# Nanobody edits at the surface of an archaeal flagella cluster protein

The target is a flagella cluster protein from Archaea, possibly a single domain of it. The binding site centers on a helix near its N terminus and takes in the following strand and nearby strands and loops.

Target sequence: MASVENIDEMKSYLTPREENEMTASYQNTTSIACPVCEESFDYLVVCKRPETSLSLGKVMNLCTVTNEDGRLFLFTHE

Starting binder, a 121-residue nanobody (VHH): QVQLQESGGGLVQPGGSLRLSCAASGRTDGSYIASWFRQAPGKEREFVAVANWDTGRTFYADSVQGRFTVSRDDAKNTVYLQMNSLKPEDTAVYYCAIYLLESRRDGDDYWGQGTQVTVSA

Predicted complex (target, then binder):
Amino acid sequence: MASVENIDEMKSYLTPREENEMTASYQNTTSIACPVCEESFDYLVVCKRPETSLSLGKVMNLCTVTNEDGRLFLFTHE
Amino acid sequence: QVQLQESGGGLVQPGGSLRLSCAASGRTDGSYIASWFRQAPGKEREFVAVANWDTGRTFYADSVQGRFTVSRDDAKNTVYLQMNSLKPEDTAVYYCAIYLLESRRDGDDYWGQGTQVTVSA
């Protein structure tokens, strides 16, 4: 039970970086813990569409959460 | 629903102080997260500070820790950024953002238009 009642508030602790029609990315500049695994994470990626293409540059672990509207939030871990 | 207006920017000498204001029009109910960011020409947006007025949680960027303080005046619906010991590298446009904790389902912060701070060497 690692869900956050309002996962959308996570964005407010992070720094918005890139946004396009598919995704919005936010850098973890406050060192808050991932709400899924409680480990550190590097970026939050918010998926704006149900089908999304991502380029991560390397293999990494992802934690995933959906908000109440069904939108996918991805937390990237080195 | 909420509109933000930053003010208090200007030209200041190194070592000086400024207090930025972020006045909110509309109802905040005291339950919100307030953030400050800055962006210098040709650079990425940089996190400065964030405060959750509901929980008391705060964070500051390492570059401003001990020099900048976030506060608020509930009666005026205004958030402040007190900036002390200013340095030329603090020169940027400063933006405030507010996320309402209790009522918003659009998932986005409200943002101001920014106020320029210039610290001349």

All structures and outcomes described here are computed predictions, not measurements. Numbering runs sequentially along each chain, without an antibody numbering scheme.

Initially, the binder's CDR2 gathers around target Y13, its CDR3 meets target E9, K11 and S12, and its framework covers target T15, P16, R17, T29 and T30.

## CDR2 at target Y13

The first candidate, N52V, replaces a binder asparagine that hydrogen bonds to target Y13. The predicted outcome for binding is a large decline. No reliable complex is modelled, possibly because valine cannot hydrogen bond through its side chain.

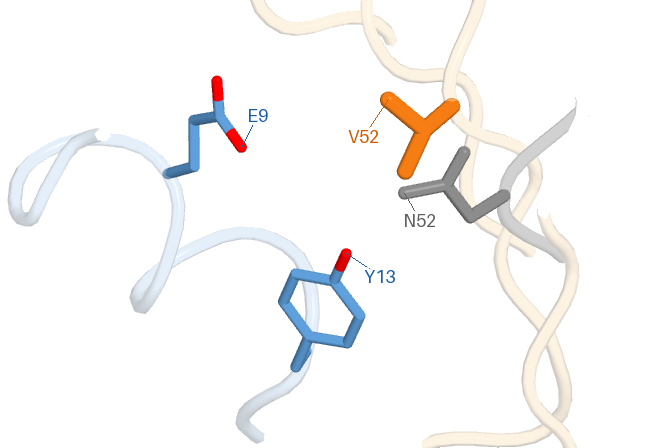
N52V near target E9 and Y13, with the old side chain in gray, the new one in orange and target residues in blue. The close-ups each come from a single predicted structure, whose polar contacts are dashed; only those that persist from model to model count as bonds in the text.

N52L exchanges the same partner of target Y13 for leucine. Predicted affinity goes down sharply, again without a dependable binding mode. Leucine resembles asparagine in shape, which suggests that the polar amide is what matters. The starting design stays in place.

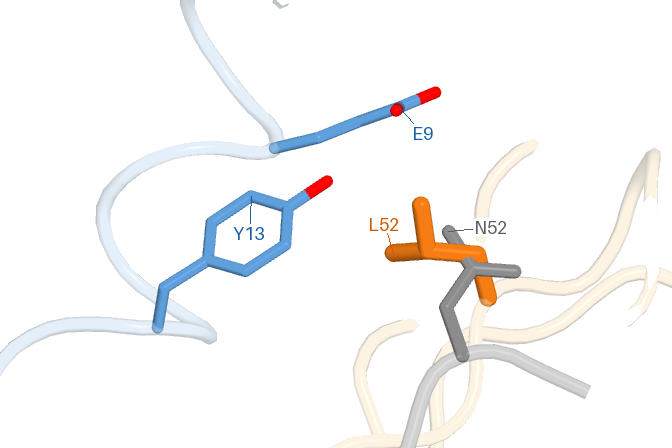
N52L with target E9 and Y13.

## CDR1 and CDR3 along the target helix

The next candidate is I33A/W53Y/R105G/D106S. Binder I33 rests against target S12 and Y13, and R105 grazes target N6 and D69, while W53 and D106 have no consistent partner. All told, this variant is predicted to bind more strongly, and it becomes the best design so far.

The binder settles into a shifted pose. The G105 backbone hydrogen bonds to target D8 and R71, and S106 to target N67 and D69. A33 only brushes target S12, Y53 remains unengaged, and N52 trades target Y13 for E9. A small, flexible CDR3 tip plausibly brings its backbone closer to the target, although no single edit can be credited.

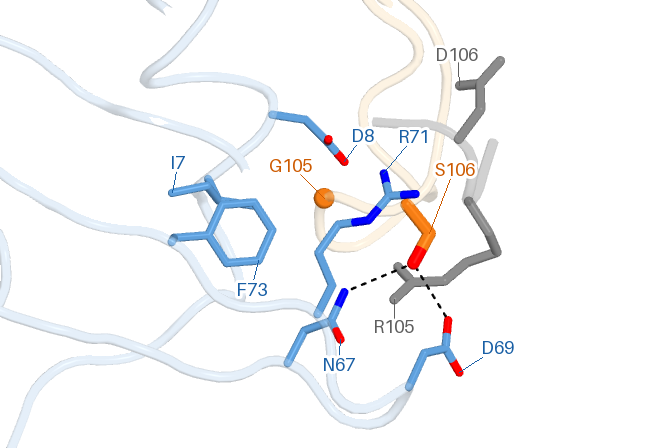
R105G and D106S near target D8, N67, D69 and R71, with the old binder laid onto the new pose.

Y99V shortens a CDR3 residue that lies against target K11 and S12. Computationally, it binds unfavorably compared with the best design so far. Valine reaches only S12, and binder S106 loses its bond to target D69. Binder R104 gains a salt bridge to D69 and G107 a backbone bond to target K11, but these apparently do not make up for the ring.

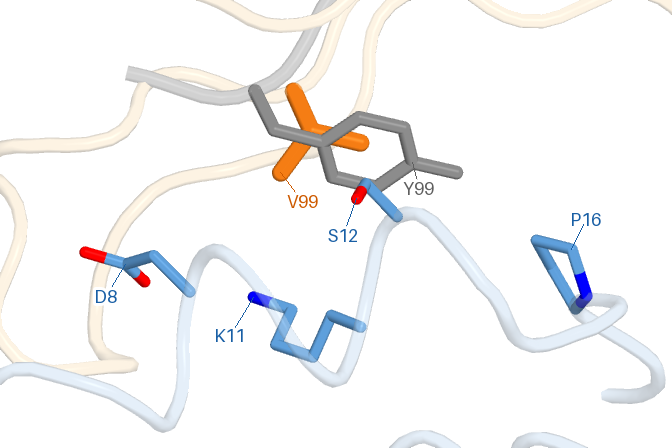
Y99V with target D8, K11, S12 and P16.

In S35D/L100I/S106L/D109N, the original S35 hydrogen bonds to the backbone of target S12, L100 skims target D8, and S106 bonds to target N67 and D69. Binder D109 forms a salt bridge with target K11 and both bonds to and leans on target Y26. The variant shows a large predicted loss of affinity. No credible complex emerges. Leucine cannot reproduce the serine's hydrogen bonds, and D35 may put a charge beside a backbone carbonyl, but the causes cannot be separated.

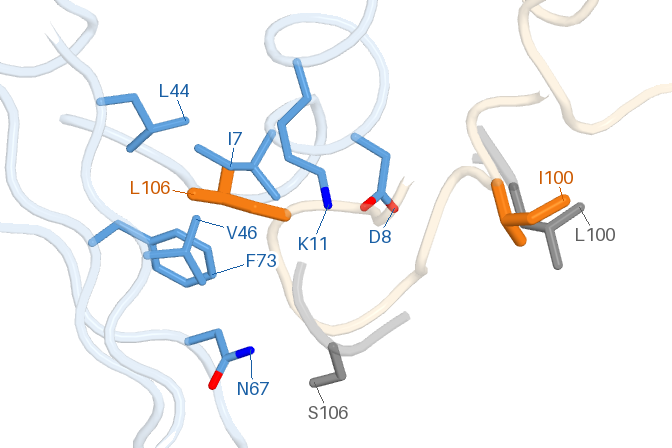
S106L and L100I near target I7, D8, K11 and N67, with the variant laid onto the earlier design's pose.

G105S adds a side chain where the binder backbone bonds to target D8 and R71. Its modelled binding is far weaker than that of the best design so far. The S105 backbone bonds to target N67 instead, and binder S103 and R104 also lose their hydrogen bonds to D8. In this pose, the loop probably needs glycine's small size or backbone freedom to fit around D8.

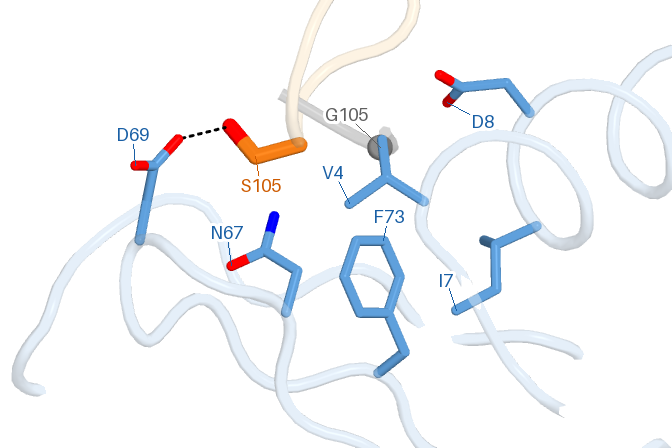
G105S with target I7, D8, N67 and D69.

A33V enlarges a CDR1 residue in marginal contact with target S12. The predicted outcome is a steep decline, with no trustworthy placement of the binder. The shifted pose may leave little room here, but the starting design accommodated the larger isoleucine, so size alone is not a full explanation.

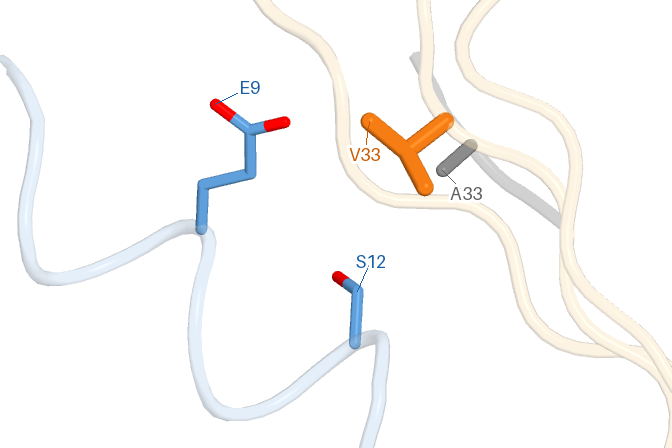
A33V with target E9 and S12.

## CDR2 and CDR3 around target D8 to Y13

V50I/N52A/S103K/G105A changes both loops. Binder V50 sits against target S12 and Y13, and N52 hydrogen bonds to target E9. S103 bonds to target D8 through side chain and backbone, and the G105 backbone bonds to target D8 and R71. Predicted affinity falls steeply, and the binder finds no well-defined position. This agrees with the earlier replacements of N52 and G105, without isolating either.

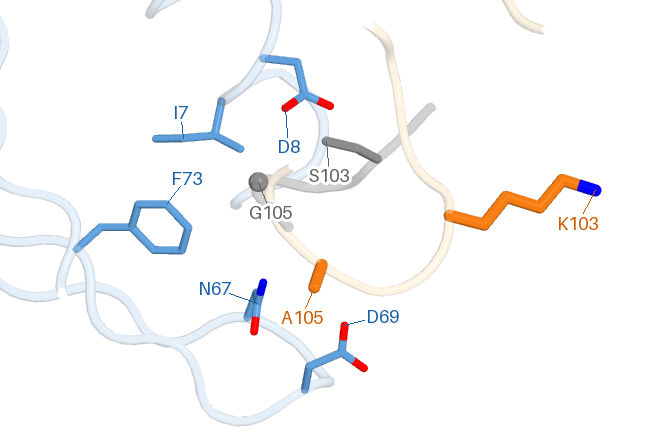
G105A and S103K near target D8, N67 and D69, with the variant laid onto the earlier design's pose.

V50M/Y99E/S103G/G105A alters the same contacts of binder V50, S103 and G105, along with the Y99 ring against target K11 and S12. All told, it is expected to bind much more weakly. The modelled complex is again unreliable. Glutamate near target D8 and E9 could be repelled, and alanine could distort the CDR3 tip, but neither effect is tested alone.

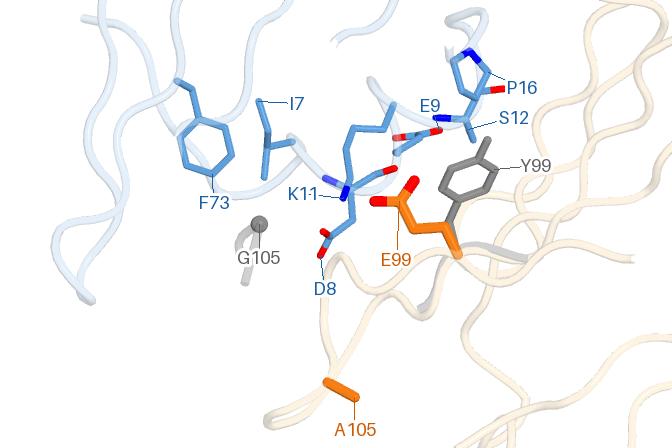
Y99E and G105A near target D8, E9, K11 and S12, with the variant laid onto the earlier design's pose.

Y99F removes only the hydroxyl from the ring that meets target K11 and S12. In the calculation, it compares unfavorably with the best design so far. F99 keeps both contacts, but the pose moves, separating binder R45 from target T15 and breaking the bond between binder S106 and target D69. The hydroxyl may help position the binder, although it has no evident hydrogen bond to the target in the parent design.

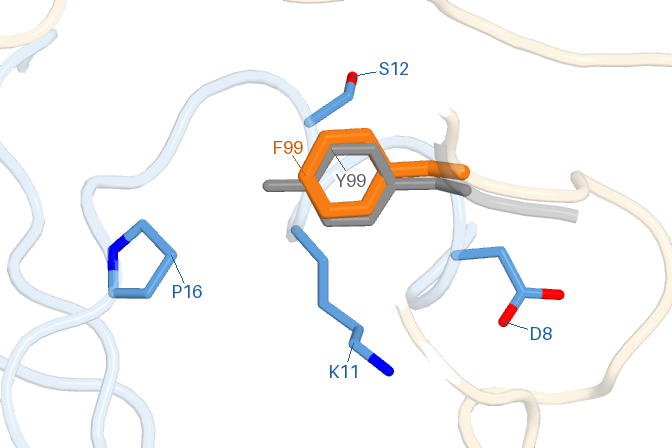
Y99F with target D8, K11, S12 and P16.

## The base of CDR3 and its neighbors

D109H replaces the binder aspartate that pairs with target K11 and engages target Y26. The variant shows a predicted gain in affinity and becomes the best design so far.

H109 lies against target P16. Binder N52 returns to target Y13, with a hydrogen bond and close packing, and F47 regains target T29. Meanwhile, binder S35, F37 and R45 give up contacts with target S12, L14 and T15, respectively. A ring against proline, together with this resettling, apparently outweighs the salt bridge, which may be worth little if exposed to water.

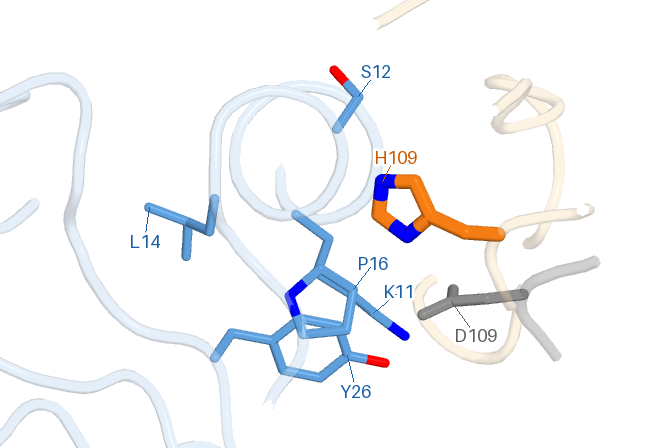
D109H with target K11, P16 and Y26.

V50I, now alone, adds a carbon to a CDR2 residue touching target Y13. Its predicted binding is far weaker than that of the best design so far, and no convincing complex forms. The space beside Y13 seems to fit valine closely, consistent with the earlier candidates carrying isoleucine or methionine here.

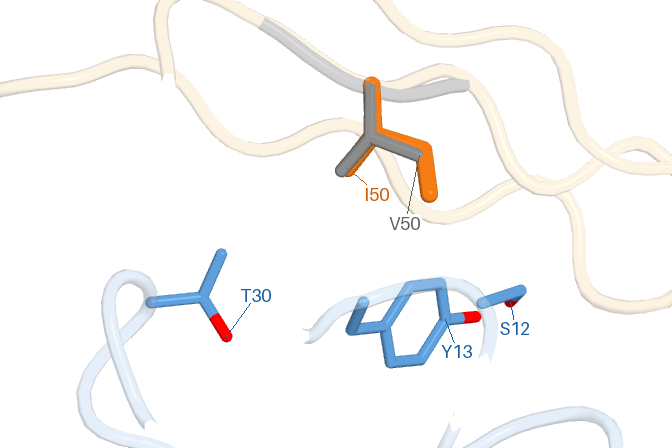
V50I near target S12, Y13 and T30, with the variant laid onto the earlier design's pose.

Y99V is next applied to the H109 design, where the tyrosine hydrogen bonds to target D8 and spans target D8, K11 and S12. The predicted outcome is a large decline. Valine retains only S12, binder N52 swings from target Y13 to E9, and F47 leaves target T29. The penalty is greater than before, plausibly because the tyrosine now does more at the interface.

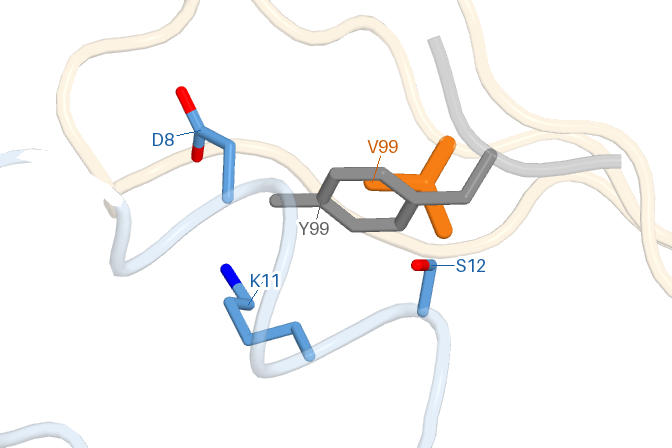
Y99V with target D8, K11 and S12.

L101Q changes a CDR3 leucine that lightly brushes target D8, E9 and S12. Predicted affinity goes down. Q101 bonds to and rests against target D8, and binder Y32 reaches target D8 and E9. However, binder N52 loses target Y13, and F47 moves from target T29 to Y13. The added hydrogen bond seems to come at the expense of the fit elsewhere.

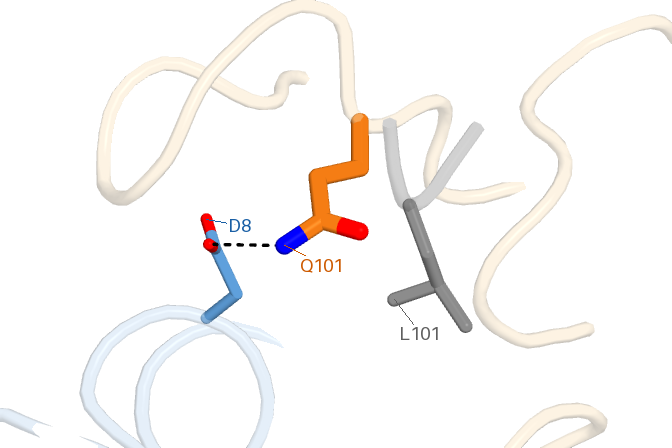
L101Q with target D8, with the old binder laid onto the new pose.

## The tip of CDR2

T55D replaces a binder threonine at the fringe of target E9 and Y13. All told, the variant is predicted to bind far more weakly. D55 holds no lasting contact, and although binder N52 gains a bond to target E9, both N52 and R57 stop packing against target Y13. Binder F47 shifts from target T29 toward Y13 and T15. Repulsion between the new carboxylate and E9 is a plausible cause.

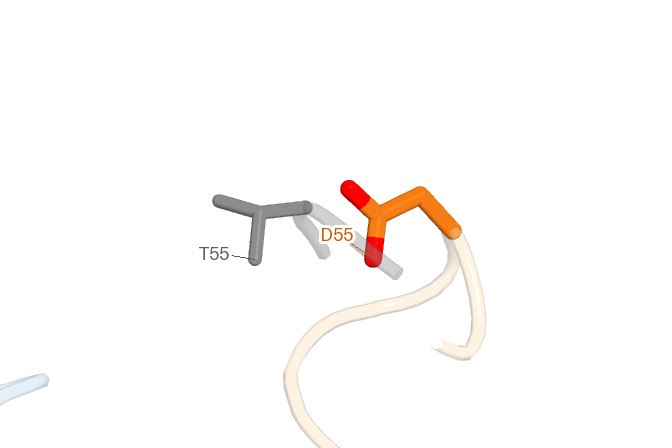
T55D, with the old binder laid onto the new pose and no target residue close enough to be drawn.

Y53W restores the starting residue at a binder position with no persistent target contact. Computationally, it binds favorably compared with the best design so far and is kept. W53 also stays clear of the target, and the only addition is binder F59 touching target A2. The contacts do not explain the gain, which may reflect the shaping of CDR2.

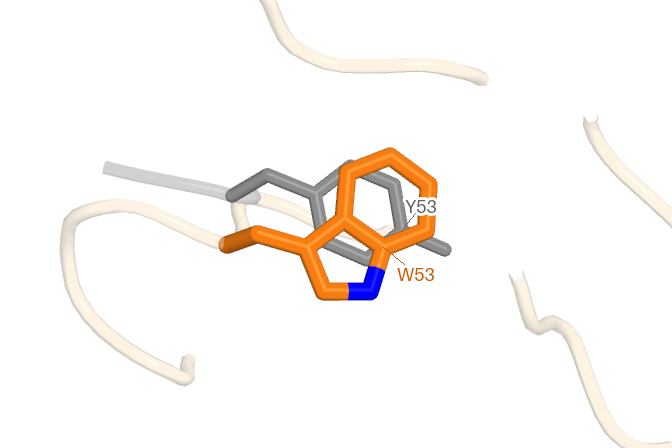
Y53W, with no target residue close enough to be drawn.

## The complete interface

The best design overall carries I33A/R105G/D106S/D109H relative to the start. Its interface is modelled with confidence, and its predicted binding is far stronger than that of the starting nanobody.

Final sequence: QVQLQESGGGLVQPGGSLRLSCAASGRTDGSYAASWFRQAPGKEREFVAVANWDTGRTFYADSVQGRFTVSRDDAKNTVYLQMNSLKPEDTAVYYCAIYLLESRGSGDHYWGQGTQVTVSA

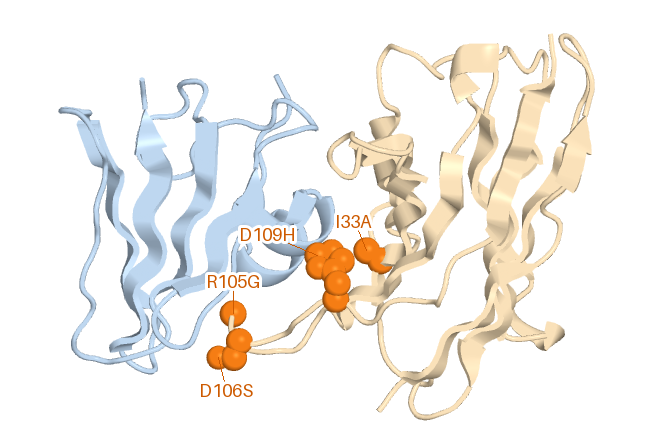
The whole final complex, with the target in pale blue, the binder in pale orange and side chains that differ from the start as orange spheres.

The predictions favor a close-fitting CDR2 around target Y13. This involves valine at binder position 50, hydrogen bonds from N52 and T55, and packing by R57 and F59, with R57 also pairing with target E9. Tryptophan is preferred to tyrosine at binder position 53, despite making no direct contact.

At target D8 and K11, they favor tyrosine at binder position 99 and backbone hydrogen bonds from S103, R104, G105 and G107, with glycine at 105. Binder R104 forms salt bridges with target E68 and D69, and the small, polar S106 bonds to target R71. Target P16 suits rings, supplied by binder F37, H109 and W111, while framework R45 and F47 hold target R17, T29 and T30.

The predictions disfavor aliphatic replacements for binder N52, larger residues at 50, valine at 33, aspartate at 55, and loss of either Y99 or G105. Even a new hydrogen bond, as with L101Q, can accompany weaker predicted binding when the fit around target Y13 is disturbed.